User: How does this starting nanobody sit on its target, adenosylcobinamide kinase from Pseudobutyrivibrio?

Target: MVLVVGGSYQGKTDYASENFSNANCLNHLHLFIKERLEAGKIQQEILEEIRAIVTDGDWVIISDEIGNGVVPQQEFDRQWREVTGRILISLAKEATEVYKVVCGIAVKVK

Starting design: QVQLVETGGGLVQPGGSLRLSCTASGFISSMDTMTWYRQAPGKQRELVAVISSNRGGINYTDSVRGRFTISRDNTKNMVYLQMNSLKPEDTAVYYCNVFGSESWGQGTQVTVSS

Modelled complex:
């Protein structure tokens, strides 16, 4: 699979649709992770669910990097930031390519 | 966000079949992946099936593989789940959603009475 990351509103979706148009898309992975945490799932369960979704076919996974910027005050938002970062690290190890998109410009980091 | 309405649930005997429908109001991108989840009483919501707009984007949880079929009609903004060979352990509220959405519909109850 291919992983596309970056800050909010950096053009990740447009980059993926232009460059991986034949791939299946999991957009907003960070929001998926947030909802699964709110539902009481732990990091490993969430990661296994993502892996089950992308088992077959060609996939692009798109996520915000929510670990950048000011540390959140709420305990849940800190957990969400940490779990998202750890899941993205695991997915980046599995990805064939990793892109970071900044201001509409993609940098291939893997 | 997209609003989703699930229909087609009901009471069936073991070995029976049901076809669930999901109607989406609002915009769904051709890049969006659609999902079915289920929640049995006292359990967490679990993934059942996924379908993307591209080839090879259909996957099932192992417990339903070969019995359930997910399908999608983008022109009607519809997603379906054909459930065959139903078992008592398939009893749950079934939800459809767009991957990455934080909003859930009310779901549709499926009850398989042994």
């Amino acid at each position: 699979m291919v992983l596309v990351v970056g800050g909010s509103y950096q053009g990740k979706t447009d980059y993926a649709s232009e460059n991986f148009s034949n791939a299946n898309c999991l957009n907003h992975l960070h929001l998926f992770i947030k909802e699964r945490l709110e539902a009481g799932k732990i990091q490993q369960e969430i990661l296994e669910e993502i892996r089950a979704i992308v088992t077959d076919g060609d996939w692009v996974i798109i996520s915000d990097e929510i670990g950048n910027g000011v540390v959140p005050q709420q305990e849940f938002d800190r957990q969400w930031r940490e779990v998202t970062g750890r899941i993205l690290i695991s997915l980046a190890k599995e990805a064939t390519e990793v892109y970071k998109v900044v201001c509409g410009i993609a940098v291939k980091v893997k | 966000q997209v609003q989703l309405v699930e229909t087609g649930g009901g009471l069936v005997q073991p070995g029976g079949s049901l076809r669930l429908s999901c109607t989406a109001s609002g915009f769904i991108s051709s890049m969006d992946t659609m999902t079915w989840y289920r929640q049995a009483p006292g359990k967490q919501r679990e993934l059942v099936a996924v379908i993307s707009s591209n080839r090879g984007g259909i996957n099932y949880t192992d417990s339903v593989r070969g019995r359930f079929t997910i399908s999608r009609d983008n022109t009607k903004n519809m997603v379906y789940l054909q459930m065959n060979s139903l078992k008592p352990e398939d009893t749950a509220v079934y939800y459809c959603n767009v991957f990455g959405s934080e909003s859930w519909g009310q779901g549709t109850q499926v009850t398989v009475s042994s």

Model: Every structure and binding outcome here is computed rather than measured. Numbering runs sequentially along each chain, not by an antibody scheme.

In the binder's CDR1, M31 rests on target S17 and C25, while T33 hydrogen-bonds to the C25 backbone. In CDR2, V50 meets target I53, and S52, N54 and N59 make hydrogen bonds. In CDR3, F99 lies against a largely hydrophobic patch and E102 pairs with target K34. The framework contributes too, including a salt bridge from R45 to target E35. This is the working design until a swap improves on it.

User: What do S to F at position 52 and F to M at position 99 do to the predicted strength of the complex?

Model: They weaken it, and the pose changes. Binder S52 hydrogen-bonds to target N24 and touches W59, whereas F52 lies on L26, F32 and I53, part of the patch that binder F99 otherwise covers. M99 meets target L31 and F32. The new ring may be drawn to the vacated patch, though neither swap is tested alone.

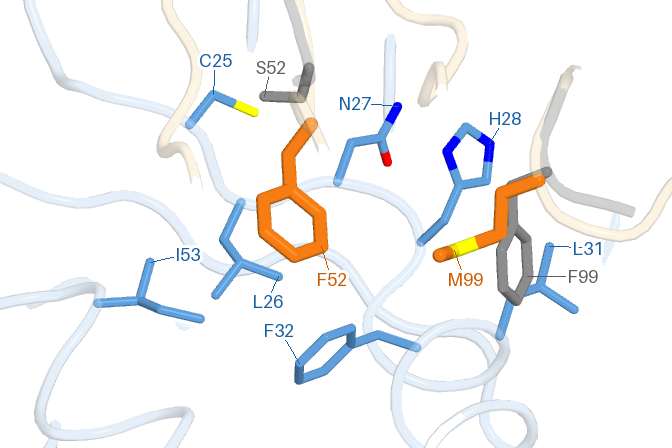
S to F at position 52 and F to M at position 99, with the old binder laid onto the new pose, old side chains gray, new ones orange, and target residues including L26, F32 and I53 blue. Throughout, dashed lines are the polar contacts of just the one model drawn; the discussion ignores those that don't recur across predictions.

User: Do V to Q at position 50 and F to L at position 99 strengthen predicted binding?

Model: No, it gets far weaker. Binder V50 and F99 both touch target I53, and F99 also covers L26, N27, L29 and F32. With Q50 and L99, no reliable pose emerges. A polar amide and a smaller hydrophobe plausibly suit this greasy surface poorly.

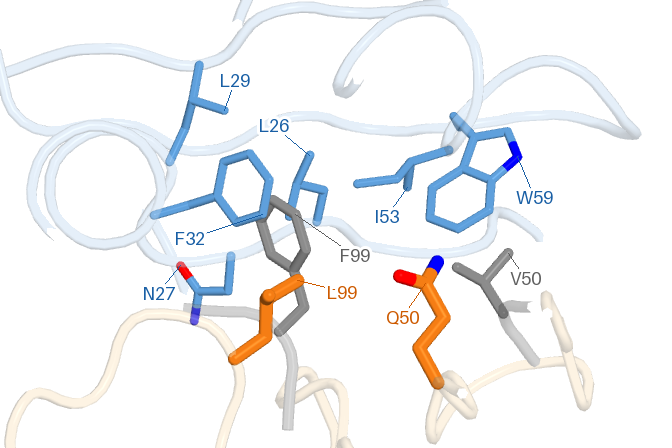
V to Q at position 50 and F to L at position 99, with target L26, F32 and I53.

User: Which way does predicted affinity move with S to P at position 52 and E to S at position 102?

Model: Downward. Binder P52 still touches target N24 and W59 but has no hydroxyl to bond with N24. S102 gives up the salt bridge to target K34 and the contact with L31. These losses may outweigh any relief from removing a negative charge near target E38.

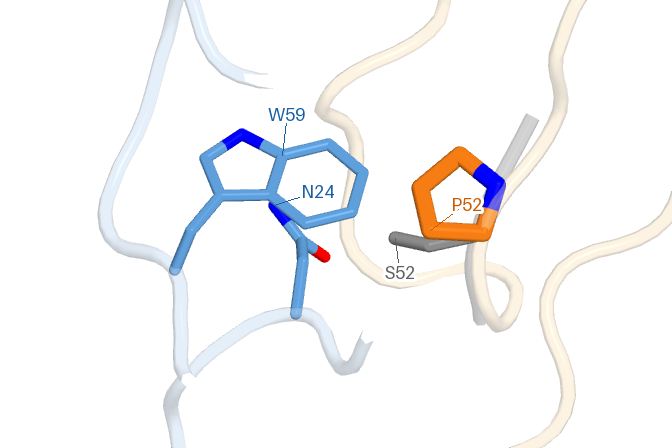
S to P at position 52, with target N24 and W59.

User: Is G to Y at position 100 expected to be enhancing, neutral or detrimental for affinity?

Model: Strongly detrimental. Binder G100 only grazes the target, while Y100 hydrogen-bonds through its backbone to target N27 and H28 and lies against L31, F32 and E35. Elsewhere, binder T33 loses target W59 and binder Y37 loses target E49, though other contacts form. The contacts do not readily explain so large a drop.

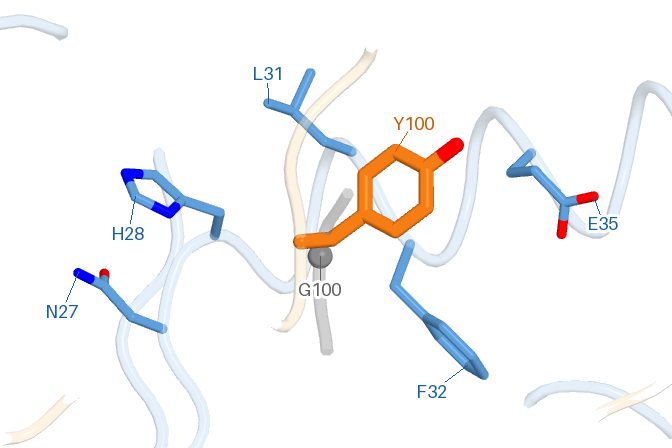
G to Y at position 100, with target N27, H28, L31, F32 and E35.

User: What happens to the modelled strength of the complex with S to A at position 52 and G to L at position 100?

Model: It falls sharply. Binder A52 keeps target W59 but loses N24, hydrogen bond included, and L100 settles only against target H28. The missing hydroxyl, the added bulk in CDR3, or both could be responsible.

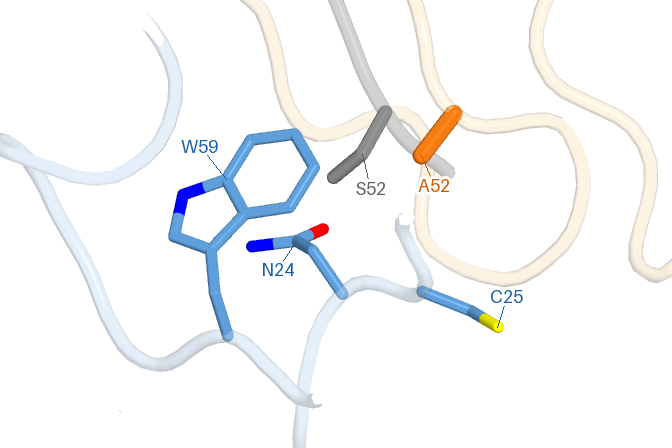
S to A at position 52, with target N24, C25 and W59.

User: Does T to D at position 33 strengthen binding in the prediction?

Model: No, it gets much weaker. Binder T33 bonds to the target's C25 backbone while nestling against L26 and W59, and with D33 there is no dependable pose. Burying a carboxylate beside those hydrophobic residues is probably costly.

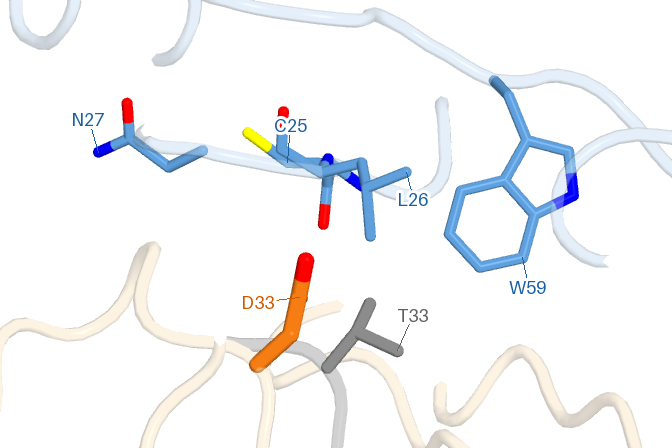
T to D at position 33, with target C25, L26 and W59.

User: Where does computed affinity go with F to L at position 99 and G to Y at position 100?

Model: Far downward. Binder L99 holds target L26 and F32 but lets go of N27, L29 and I53, and Y100 rests on target H28. Leucine covers less of the patch, but Y100 is already damaging alone, so this step cannot establish leucine's share.

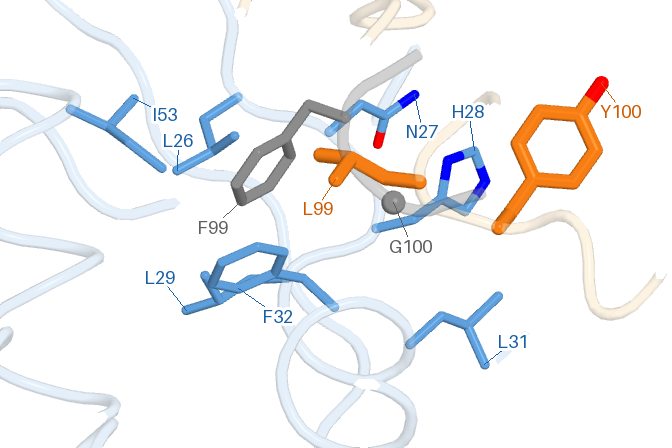
F to L at position 99 and G to Y at position 100, with target L26, H28, F32 and I53.

User: How would you classify the predicted effect on affinity of T to I at position 33?

Model: Strongly detrimental, and the binder can no longer be placed with confidence. Isoleucine keeps threonine's branching but replaces the hydroxyl with a larger, nonpolar group. That suggests hydrophobicity beside target L26 and W59 cannot substitute for a compact side chain that bonds to C25.

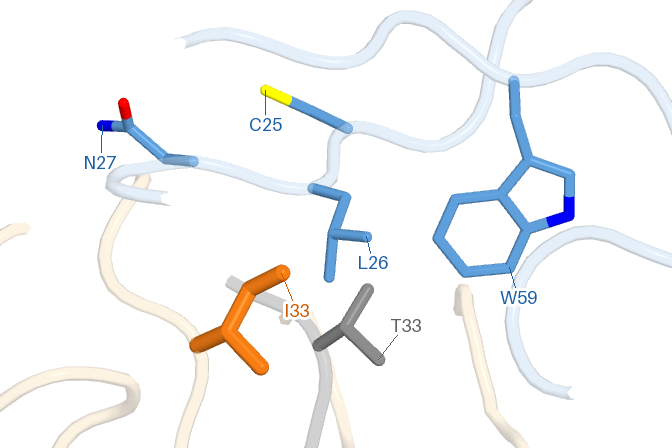
T to I at position 33, with target C25, L26 and W59.

User: What do S to V at position 52 and G to D at position 100 do to predicted binding?

Model: They weaken it greatly, leaving no trustworthy pose to inspect. Binder V52 lacks the hydroxyl for target N24, and D100 adds a charge where glycine skims target L31 and F32. Either could contribute.

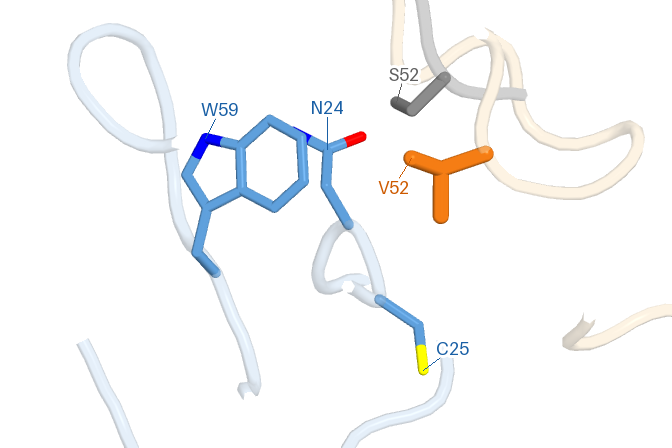
S to V at position 52, with target N24, C25 and W59.

User: Is T to E at position 33 expected to strengthen binding?

Model: No, it comes out far weaker, again without a settled pose. Glutamate's extra reach does not replace threonine's fit against target C25, L26 and W59. Together, D, I and E suggest that this site needs something small, uncharged and able to hydrogen-bond.

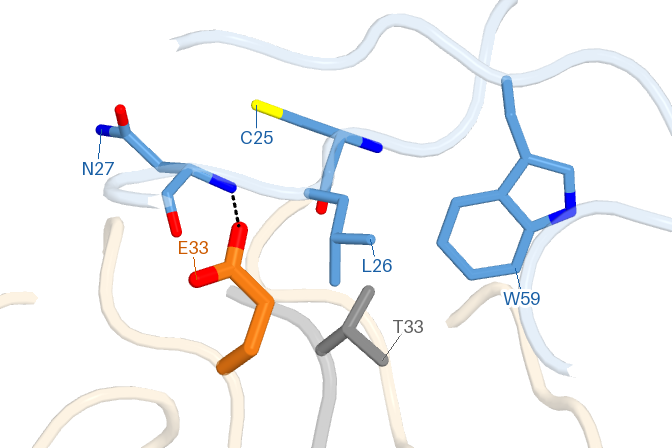
T to E at position 33, with target C25, L26 and W59.

User: Which way does predicted affinity move with S to R at position 30 and V to I at position 50?

Model: Upward, and both swaps enter the working design. Binder position 30 makes no lasting contact before or after. I50, one carbon larger, keeps target I53 and reaches W59. Nearby, binder N54 and N59 gain hydrogen bonds to target N24 and A52, respectively. A snugger CDR2 may help, but neither swap is isolated. Binder Y37 loses target E49 here too, so that contact seems dispensable.

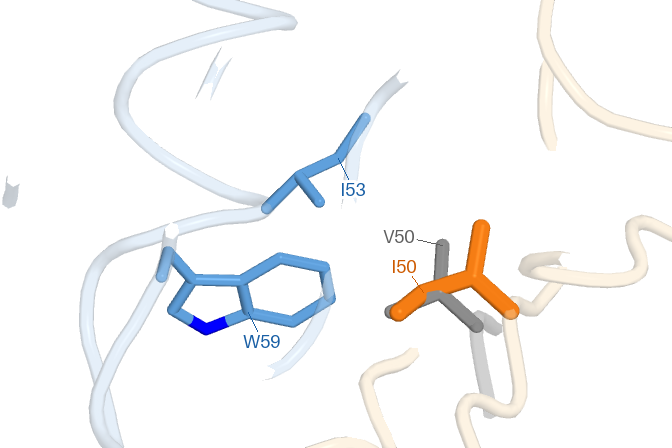
V to I at position 50, with target I53 and W59.

User: Is N to M at position 59 enhancing, neutral or detrimental for computed affinity?

Model: Enhancing, so M59 is carried forward. This CDR2 position trades a hydrogen bond to the target's A52 backbone for contact with I53, whose hydrocarbon side chain probably suits flexible, nonpolar methionine. Binder E46 also gains a salt bridge to target K41, although it nears the like-charged E49, and binder N54 and R55 lose backbone bonds to target N24.

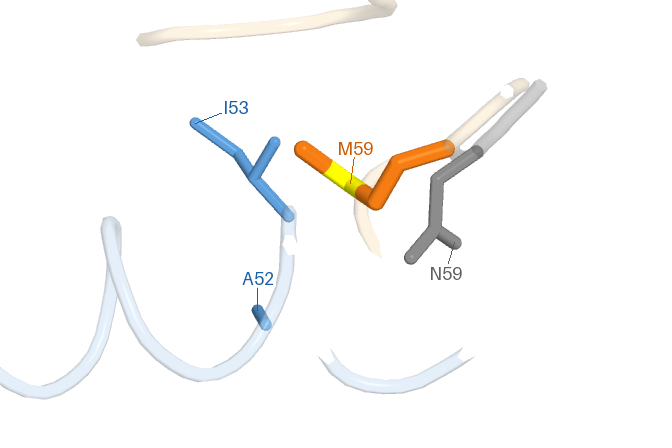
N to M at position 59, with target A52 and I53.

User: What do I to V at position 50 and R to E at position 55 do to the modelled strength of the complex?

Model: They strengthen it, and both join the working design. Going into this step, binder I50 touches only target I53, which valine also does. R55 bonds to the target's S21 backbone and touches N22, while E55 has no stable partner. Meanwhile binder T33 regains target W59, and M59 adds target A52. The neighbors may be seating better, but the credit cannot be divided between the swaps.

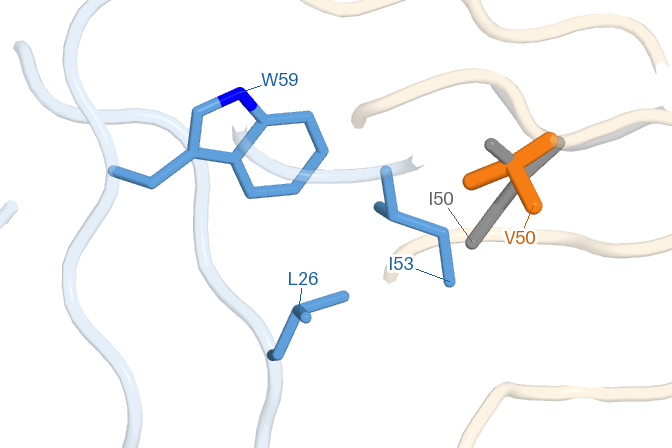
I to V at position 50, with target L26, I53 and W59.

User: Do T to P at position 33 and G to R at position 57 strengthen predicted binding?

Model: No, it gets far weaker. Binder P33 touches target C25 but loses the hydrogen bond, along with L26 and W59. Binder R57 exchanges glycine's backbone bond to target N24 for a salt bridge with target D56 and contact with the target's G57 and W59. Given the other swaps at position 33, losing threonine is a likely cause, though R57 may also cost something.

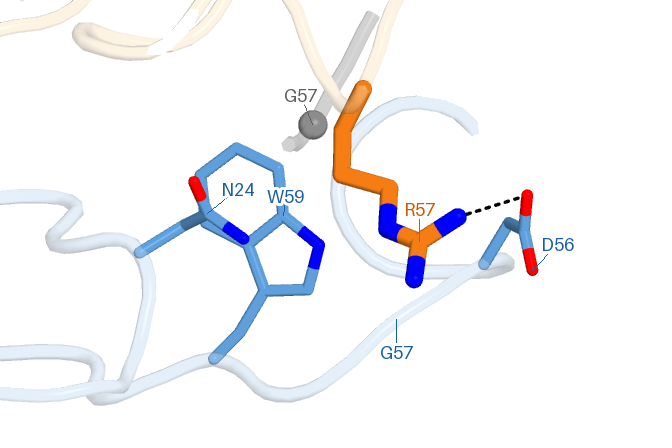
G to R at binder position 57, with target N24, D56, G57 and W59.

User: Where does expected affinity move with R to K at position 30 and G to R at position 56?

Model: It stays about level, and the working design is unchanged. Binder R30 only brushes target S17, and K30 holds no steady contact. R56 bonds to the target's N22 backbone where glycine merely skims N24. Binder N54 gains a bond to target N24, but T33 loses target W59, so gains and losses may cancel.

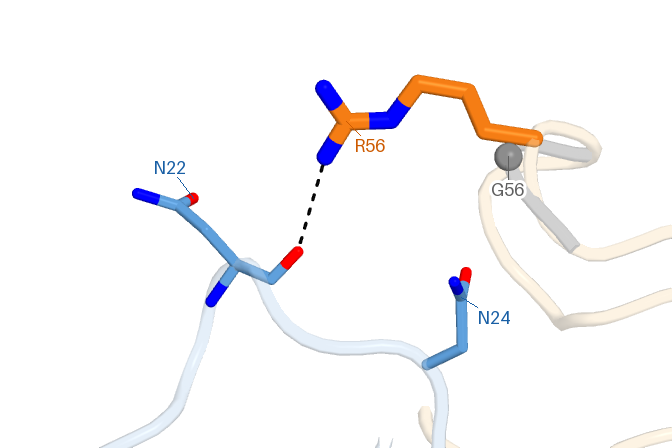
G to R at position 56, with target N22 and N24.

User: On this working design, how would you classify the predicted effect on affinity of G to Y at position 100?

Model: Detrimental, so glycine stays. Binder Y100 again bonds backbone to backbone with target N27 and lies on L31, F32 and E35, so the contacts alone do not explain the decline. Perhaps CDR3 needs glycine's small size or backbone freedom.

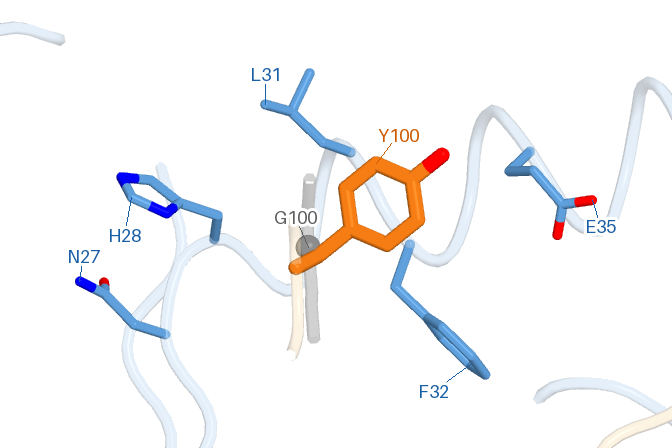
G to Y at position 100, with target N27, L31, F32 and E35.

User: Which design is best overall?

Model: The one carrying S to R at position 30, R to E at position 55 and N to M at position 59, with position 50 back at valine. It is predicted to bind far better than the start, with a confidently modelled interface.

Final design: QVQLVETGGGLVQPGGSLRLSCTASGFISRMDTMTWYRQAPGKQRELVAVISSNEGGIMYTDSVRGRFTISRDNTKNMVYLQMNSLKPEDTAVYYCNVFGSESWGQGTQVTVSS

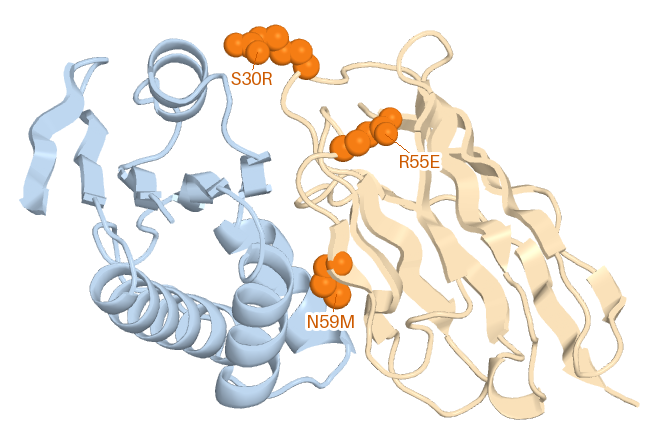
The whole final complex, with the target pale blue, the binder pale orange and side chains that differ from the start as orange spheres.

User: What does this target want from a binder?

Model: The predictions favor hydrophobic cover bordered by small hydrogen-bonding residues. Binder F99 covers target L26, L29 and F32, while binder L47, V50 and M59 gather around target I53. Methionine at 59 is the only gain traced to a single swap, and either valine or isoleucine serves at 50. Binder T33 and S52 supply hydroxyls for target C25 and N24, and binder R45, E46 and E102 form salt bridges with target E35, K41 and K34, respectively.

The predictions argue most clearly against acidic or larger nonpolar side chains at binder position 33 and tyrosine in place of G100. They also favor keeping S52, F99 and E102 and avoiding glutamine at 50, though that evidence comes from paired swaps. Extra contacts alone do not ensure better predicted binding.